The target is the large ribosomal subunit protein bL21 from Candidatus Woykebacteria: MKYAVIRTGGKQYKVMEGQTLVIEKVDVEKEKPIEFDQVLLLVEDDKAKIGQPILEAKVKAKVIDHIKGEKIDVFKYKAKTGYHRKIGHRQNLTKVQIEKIG

The starting binder is a nanobody of 121 residues, numbered sequentially rather than by an antibody scheme: QVQLVESGGGLVQAGGSLRLSCTASGYTFRNSLVAWYRQAPGKERELVAAITSRGIPIYADSVKGRFTISRDNTKNTVSLQMDSLKPEDTAVYYCNAIESDPEFPGSLEFWGQGTQVTVSS

Predicted structure:
Amino acid sequence: MKYAVIRTGGKQYKVMEGQTLVIEKVDVEKEKPIEFDQVLLLVEDDKAKIGQPILEAKVKAKVIDHIKGEKIDVFKYKAKTGYHRKIGHRQNLTKVQIEKIG
Amino acid sequence: QVQLVESGGGLVQAGGSLRLSCTASGYTFRNSLVAWYRQAPGKERELVAAITSRGIPIYADSVKGRFTISRDNTKNTVSLQMDSLKPEDTAVYYCNAIESDPEFPGSLEFWGQGTQVTVSS
């Protein structure tokens, strides 16, 4: 099993080839390629490489879409009362498909 | 609510040992990549060691041979045994857990509050 840990948008993601995931928004047009160069960790079967601070490997992906996240309710169903409070803002997010690691 | 709690930090003389522990509540490490990062004053946070869900340890070159990462899924704990400590190991050490789920947007990433390790000469 091959996967990498990348950092983008201030967050870290564990990614595998062929995976679709949603990340913090990136300024790349829909259907265009994107390359993640902050690769912190690469795991392949029983082998692993760690960045010091980053690896030279790159992760290639394709932007699928830009979406807004759902508003997140604070205190979701804290009790049987059904009360909840909305705090926050919809996040700007980008859906990508991971094409190649390494 | 998820919390990662680090413990085991402190002051130790060079050549000494410390054992850091990271325990999760509200979250199970079983399927997570768990890592230790450290940040010294004026420097960026750096990855020190990680352990995969299958128990494969990974170490930065600067600590290889001196540090040992391990996990105990029954106690929901990841530990970092630090031997032969040097003054340059002085830093705040942070526990980090990462899991991706293709069915949910975003990452499942959690950080602890950090524990201070100070190595005096």

The site lies mostly on the target's strands. It offers nonpolar side chains such as Val5, Val22, Leu41, Val43 and Ile50, a polar and aromatic stretch from Lys11 to Lys14, and loop residues Asp45, Asp46 and Gln52. All structures and binding effects here come from computed models of the complex, not from measurement. Each round makes substitutions in the template, the best design so far. The first template is the starting nanobody, which has no reliably modelled position on the target.

Round 1 changes Leu33 to Ser in CDR1, and the binder is predicted to grip the target more loosely than the template does. A branched hydrocarbon gives way to a small polar side chain, but neither design docks reliably, so contacts cannot explain the result.

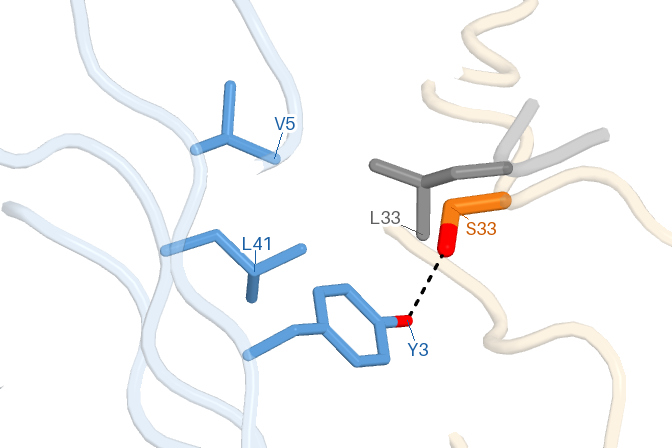
Leu33 to Ser near target Tyr3, Val5 and Leu41, with the old side chain gray, the new one orange and target residues blue. In every panel, a dashed line is a polar contact in that particular model; the text counts only contacts that most of the models share.

Round 2 pairs Asn31 to Ser with Leu33 to Tyr, both in CDR1, which is predicted to disfavor complex formation. One side chain shrinks and the other becomes aromatic, and the binding mode stays uncertain.

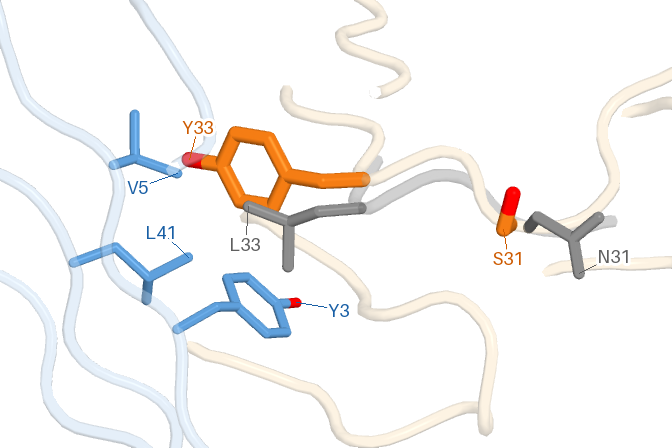
Asn31 to Ser and Leu33 to Tyr, with target Tyr3, Val5 and Leu41.

In round 3, Ala50 to Leu in CDR2 and Pro105 to Val in CDR3 give a less stable modelled complex. Both offer branched nonpolar side chains, yet no dependable interface forms.

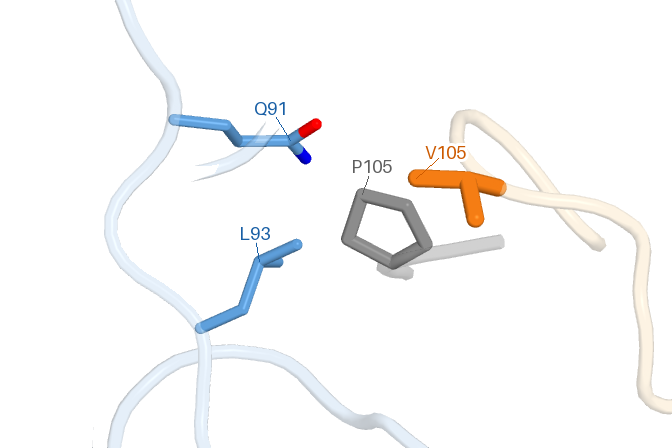
Pro105 to Val near target Gln91 and Leu93, with the old binder superposed on the new pose.

Round 4 makes Ile56 to Asn in CDR2 and Ser107 to Lys in CDR3, rendering the binder less potent in prediction. The pair adds polarity and a positive charge without settling where the nanobody sits.

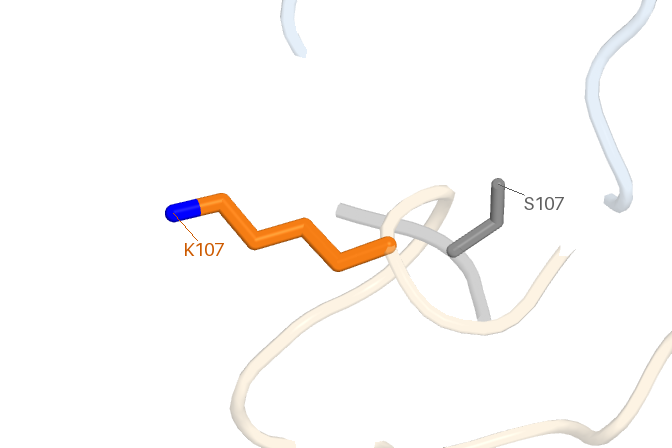
Ser107 to Lys, with the old binder superposed on the new pose and no target residue close enough to draw.

Once round 5 changes Ile58 to Trp in CDR2 and Glu109 to Val in CDR3, the expected grip is looser. A large ring comes in and an acid is removed, with still no trustworthy contacts to interpret.

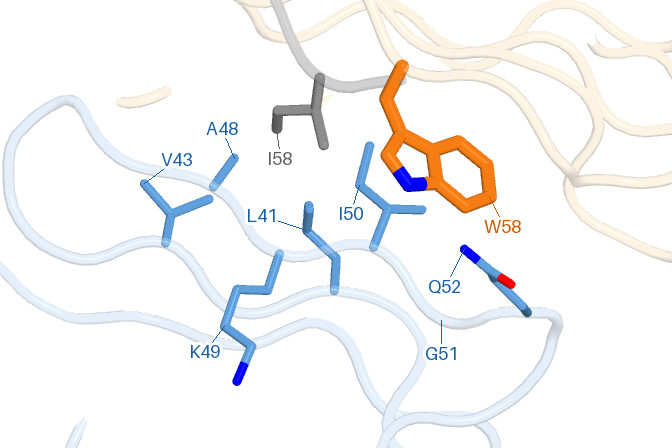
Ile58 to Trp near target Leu41, Val43 and the stretch from Ala48 to Gln52.

Round 6 tries Glu109 to Tyr alone, which seems in the model to disfavor the complex. Trading the carboxylate for a phenol ring leaves the docking unresolved.

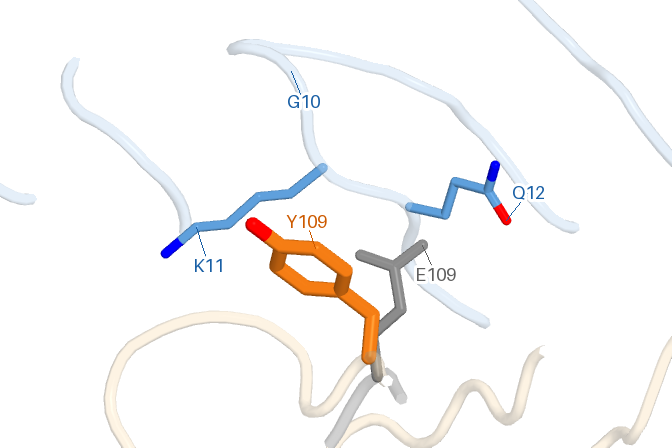
Glu109 to Tyr near target Gly10, Lys11 and Gln12.

In round 7, Ser107 to Trp is predicted to destabilize the complex. Tryptophan offers far more surface to bury than serine, but the binder finds no definite position.

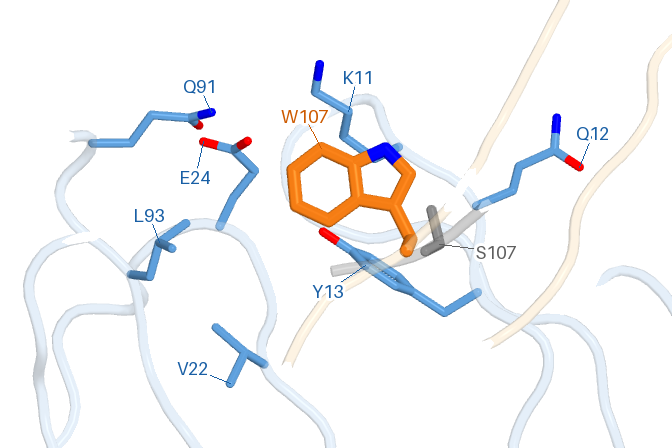
Ser107 to Trp among target residues including Lys11, Gln12, Tyr13 and Val22.

Round 8 changes Pro105 to Met, and the binder is predicted to become far more potent. A well-defined interface appears, in which Met105 rests against target Thr20, Val22 and Lys95 and forms a backbone-to-backbone hydrogen bond with Val22. Proline restricts the main chain and lacks an amide hydrogen, so replacing it plausibly helps CDR3 pair with the strand. Methionine's long, flexible side chain probably matters too, since valine, tried alongside another substitution, gave no such interface. This design becomes the template.

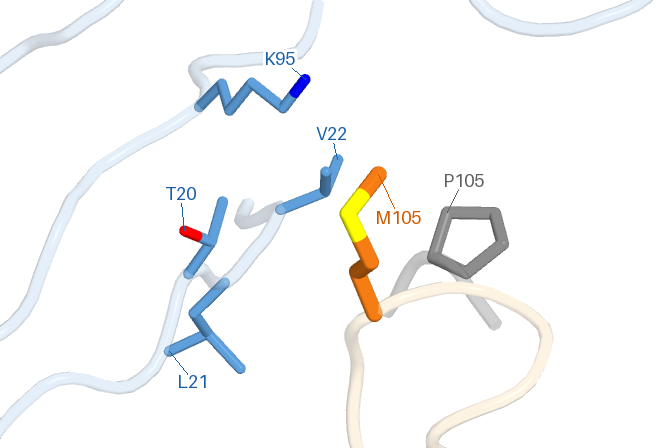
Pro105 to Met near target Thr20, Leu21, Val22 and Lys95, with the old binder superposed on the new pose.

Once round 9 combines Leu33 to Met with Glu109 to Tyr, the predicted grip is much looser. In the template, Leu33 lies against target Tyr3 and Leu41, while Glu109 packs against target Gln12 and hydrogen bonds to its side chain and backbone. The variant no longer docks reliably. Tyrosine may be unable to reproduce the acid's bonds, though either substitution could be responsible.

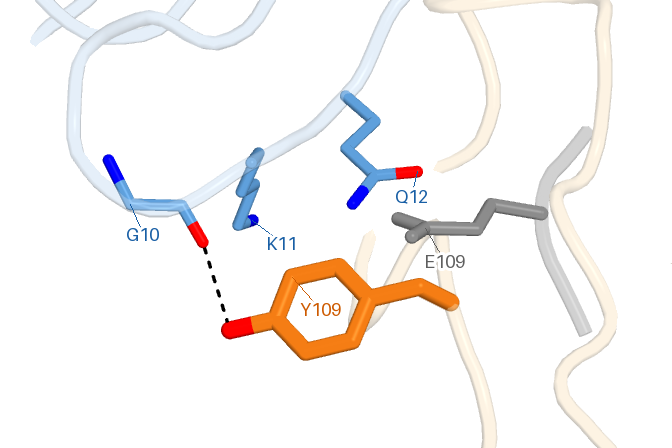
Glu109 to Tyr beside target Gly10, Lys11 and Gln12.

In round 10, Ile56 to Tyr is predicted to disfavor complex formation. Tyrosine keeps isoleucine's contact with target Asp46 and adds a hydrogen bond to its backbone. Elsewhere, binder Leu33 loses target Tyr3, and binder Leu47 and Ala50 lose target Leu41. The ring may shift the binder slightly, and an extra hydrogen bond evidently does not guarantee a better design.

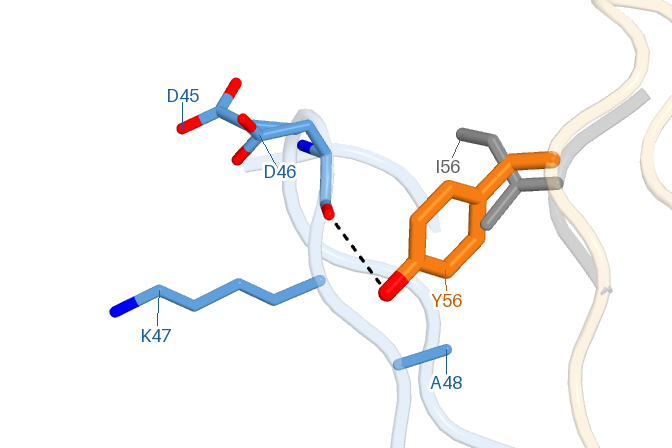
Ile56 to Tyr beside target Asp45, Asp46, Lys47 and Ala48.

Round 11 makes Phe104 to Arg and Glu109 to Asp in CDR3, and the modelled complex is more stable. Position 104 only grazes target Val22 with either side chain, and Asp109 retains the packing and both hydrogen bonds at target Gln12. The shorter acid therefore fits, but these unchanged contacts neither explain the gain nor tell us which substitution provides it. Both enter the template.

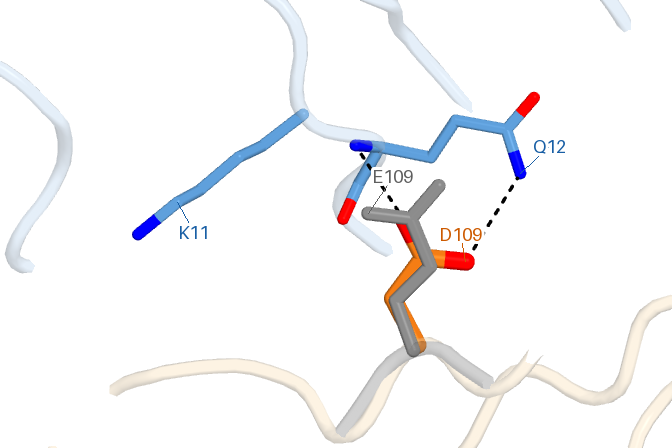
Glu109 to Asp beside target Lys11 and Gln12.

Round 12 introduces Ser100 to Asn and Ser107 to Val in CDR3, rendering the binder far less potent in prediction. Ser100 has only a glancing contact with target Lys14, whereas Ser107 sits against target Tyr13 and hydrogen bonds to the Lys14 backbone. The variant has no dependable binding mode. Losing the hydroxyl at 107 is a plausible cause, although Asn100 may contribute.

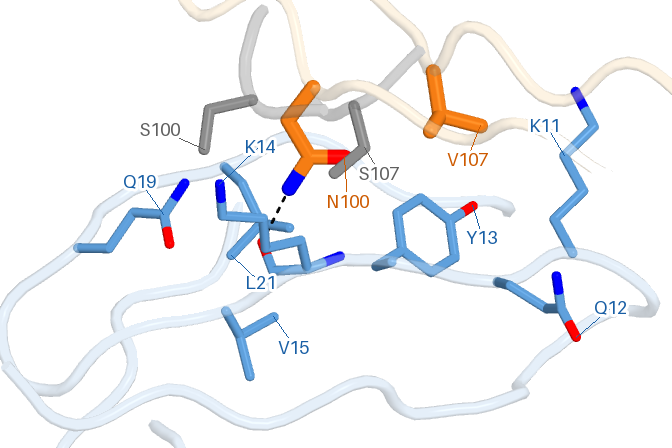
Ser100 to Asn and Ser107 to Val near target residues including Gln12, Tyr13, Lys14 and Val15.

Once round 13 changes Ile56 to Lys and, in CDR3, Asn96 to Thr, the expected grip is much looser. The template's Ile56 touches target Asp46 and its Asn96 hydrogen bonds to target Gln12, but the variant cannot be placed with confidence. Threonine may be too short to reach Gln12, and any attraction between lysine and Asp46 is not enough to preserve the interface.

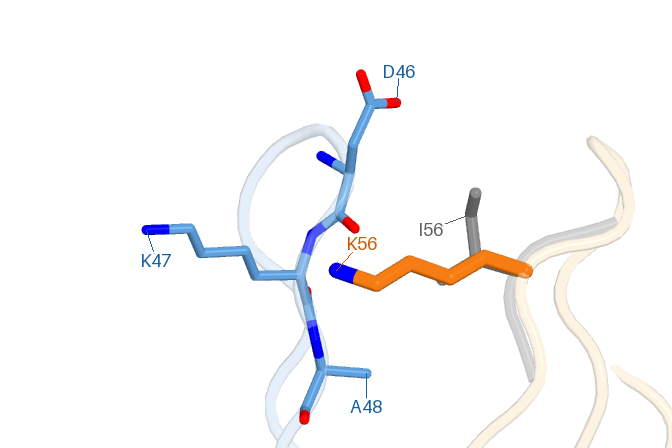
Ile56 to Lys near target Asp46, Lys47 and Ala48, with the variant superposed on the earlier design's pose.

Round 14 pairs Ile58 to Leu with Ser107 to Thr, leaving predicted complex formation about the same. Leu58 keeps target Ala48 and Ile50 but exchanges Leu41 for Lys49. Thr107 keeps both serine contacts, with target Tyr13 and the Lys14 backbone, which suggests that a small hydroxyl side chain suits this spot. Binder Asp61 gains a hydrogen bond to target Gln52, while Asp109 loses its packing against Gln12. The template is unchanged.

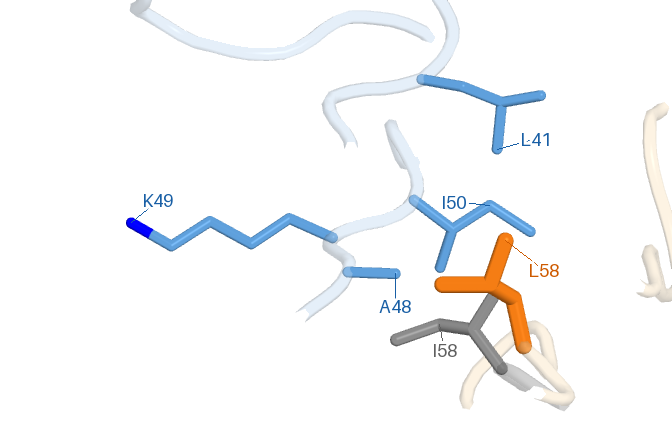
Ile58 to Leu beside target Leu41, Ala48, Lys49 and Ile50.

In round 15, Ile56 to Leu and, in CDR3, Ile98 to Leu are predicted to stabilize the complex. Leu56 adds target Lys47 to the Asp46 contact, and Leu98 adds target Tyr13 to Val5, Gln12 and Lys14. Leucine branches farther from the backbone than isoleucine, which may let it cover more of these surfaces. Binder Asp61 also gains a hydrogen bond to target Gln52. The three contacts with target Tyr3 and Leu41 lost in round 10 disappear here too, so their loss alone probably does not explain that earlier result. Both leucines are carried forward, and we cannot divide the credit between them.

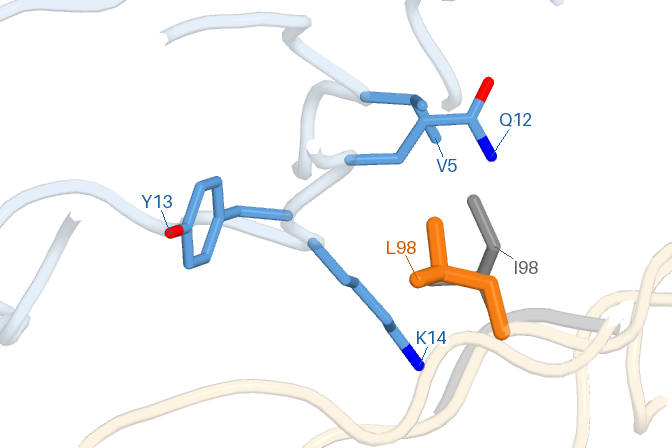
Ile98 to Leu beside target Val5, Gln12, Tyr13 and Lys14.

Round 16 changes Ser107 to Arg, making the binder far less potent in prediction. Serine's contact with target Tyr13 and its bond to the Lys14 backbone vanish, and arginine finds no lasting partner. Binder Leu98 also loses Tyr13. A long, positive side chain seems ill suited to this close approach to the strand, particularly beside a lysine.

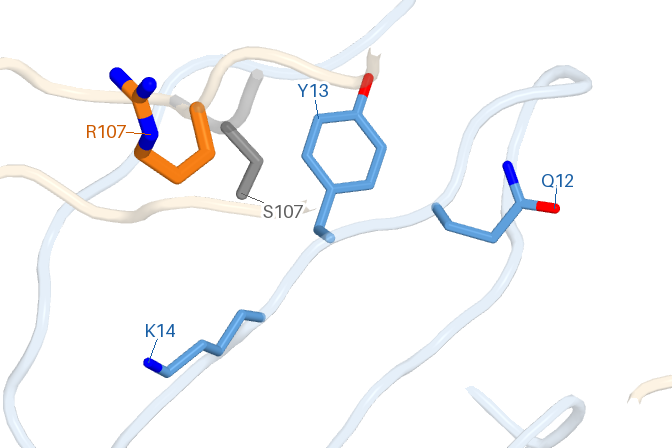
Ser107 to Arg beside target Gln12, Tyr13 and Lys14.

Once round 17 restores two starting residues, through Leu98 to Ile and Met105 to Pro, the modelled grip is much looser. Ile98 reaches target Val5 and Gln12 but not Tyr13 or Lys14. Pro105 still touches target Val22, but loses Thr20, Lys95 and the backbone hydrogen bond. A new bond from binder Ser100 to the Lys14 backbone does not compensate. This agrees with round 8, although both reversions may contribute.

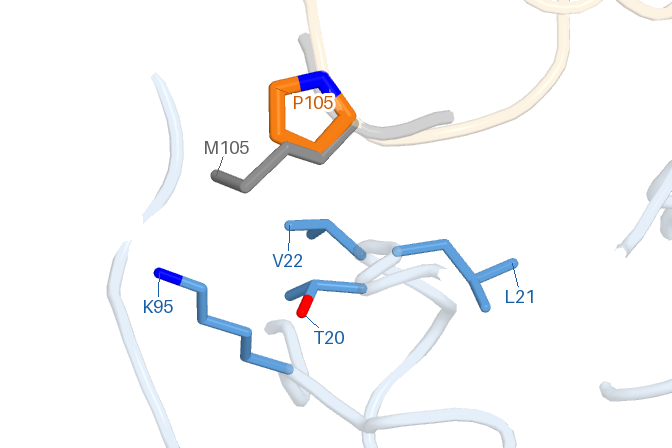
Met105 to Pro beside target Thr20, Leu21, Val22 and Lys95.

In round 18, Ile58 to Tyr is predicted to disfavor complex formation strongly. Tyrosine keeps target Ala48 and Ile50 but trades Leu41 for Lys47. The effects spread: binder Thr52 loses target Val43, Leu56 loses target Lys47, and Met105 loses target Thr20. The ring is probably too bulky for this nonpolar patch and displaces its neighbours.

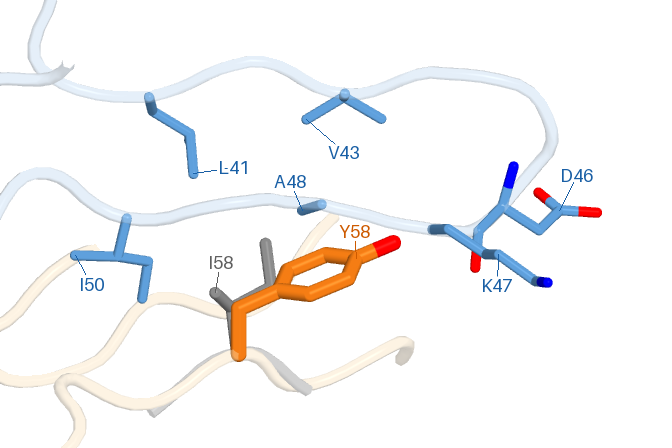
Ile58 to Tyr among target residues including Leu41, Val43, Lys47, Ala48 and Ile50.

Round 19 combines Leu56 to Asn with Asp109 to Ser, and the computed complex is far less stable. Asn56 loses target Lys47 and only brushes Asp46. Ser109 scarcely reaches target Gln12 and makes neither of the acid's hydrogen bonds. Binder Asn96 also loses its bond to Gln12, and Leu98 loses both Gln12 and Tyr13. The carboxylate may help hold this whole cluster together, though its removal is not tested alone here.

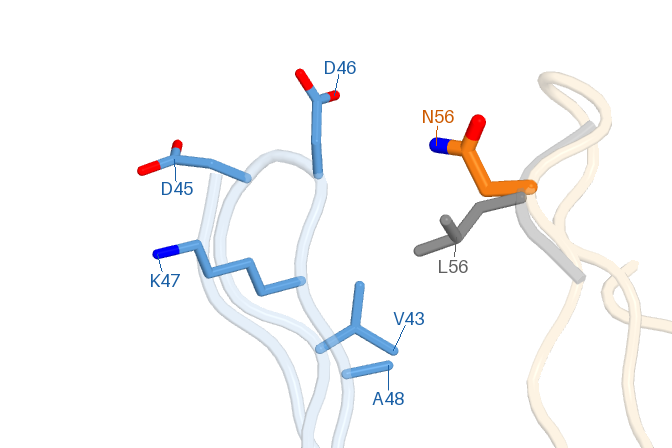
Leu56 to Asn near target Val43, Asp45, Asp46, Lys47 and Ala48.

The best design is therefore the one from round 15: QVQLVESGGGLVQAGGSLRLSCTASGYTFRNSLVAWYRQAPGKERELVAAITSRGLPIYADSVKGRFTISRDNTKNTVSLQMDSLKPEDTAVYYCNALESDPERMGSLDFWGQGTQVTVSS

It carries Ile56 to Leu, Ile98 to Leu, Phe104 to Arg, Pro105 to Met and Glu109 to Asp. It is predicted to bind far better than the starting nanobody, through a confidently modelled interface.

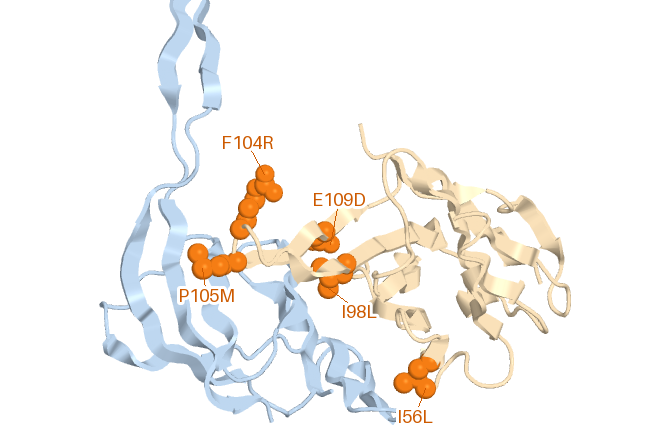
The whole final complex, with the target pale blue, the binder pale orange and side chains that differ from the start as orange spheres.

What the predictions favor for this target is, above all, a CDR3 that lies closely along its strands. Position 105 is best served by methionine, covering target Thr20, Val22 and Lys95 while its backbone bonds to Val22. Position 107 favors a small hydroxyl side chain, serine or perhaps threonine, at target Tyr13 and the Lys14 backbone. Target Gln12 is a hydrogen-bonding hub, met by an acid at 109, by Asn96 and by framework Tyr37, with Leu98 packed alongside.

The rest of the favored interface is largely aliphatic. Leu56 lies against target Asp46 and Lys47, and isoleucine, or perhaps leucine, at 58 covers target Ala48 and Ile50. In support, binder Leu33, Leu47 and Thr52 meet target Leu41, Ile50 and Val43 respectively, and binder Asp61 bonds to target Gln52. The models argue against proline at 105, bulky or positively charged residues at 107 and aromatic rings at 56 or 58. With less certainty, they also advise against polar replacements at 56 and against giving up the side chains that hydrogen bond to Gln12.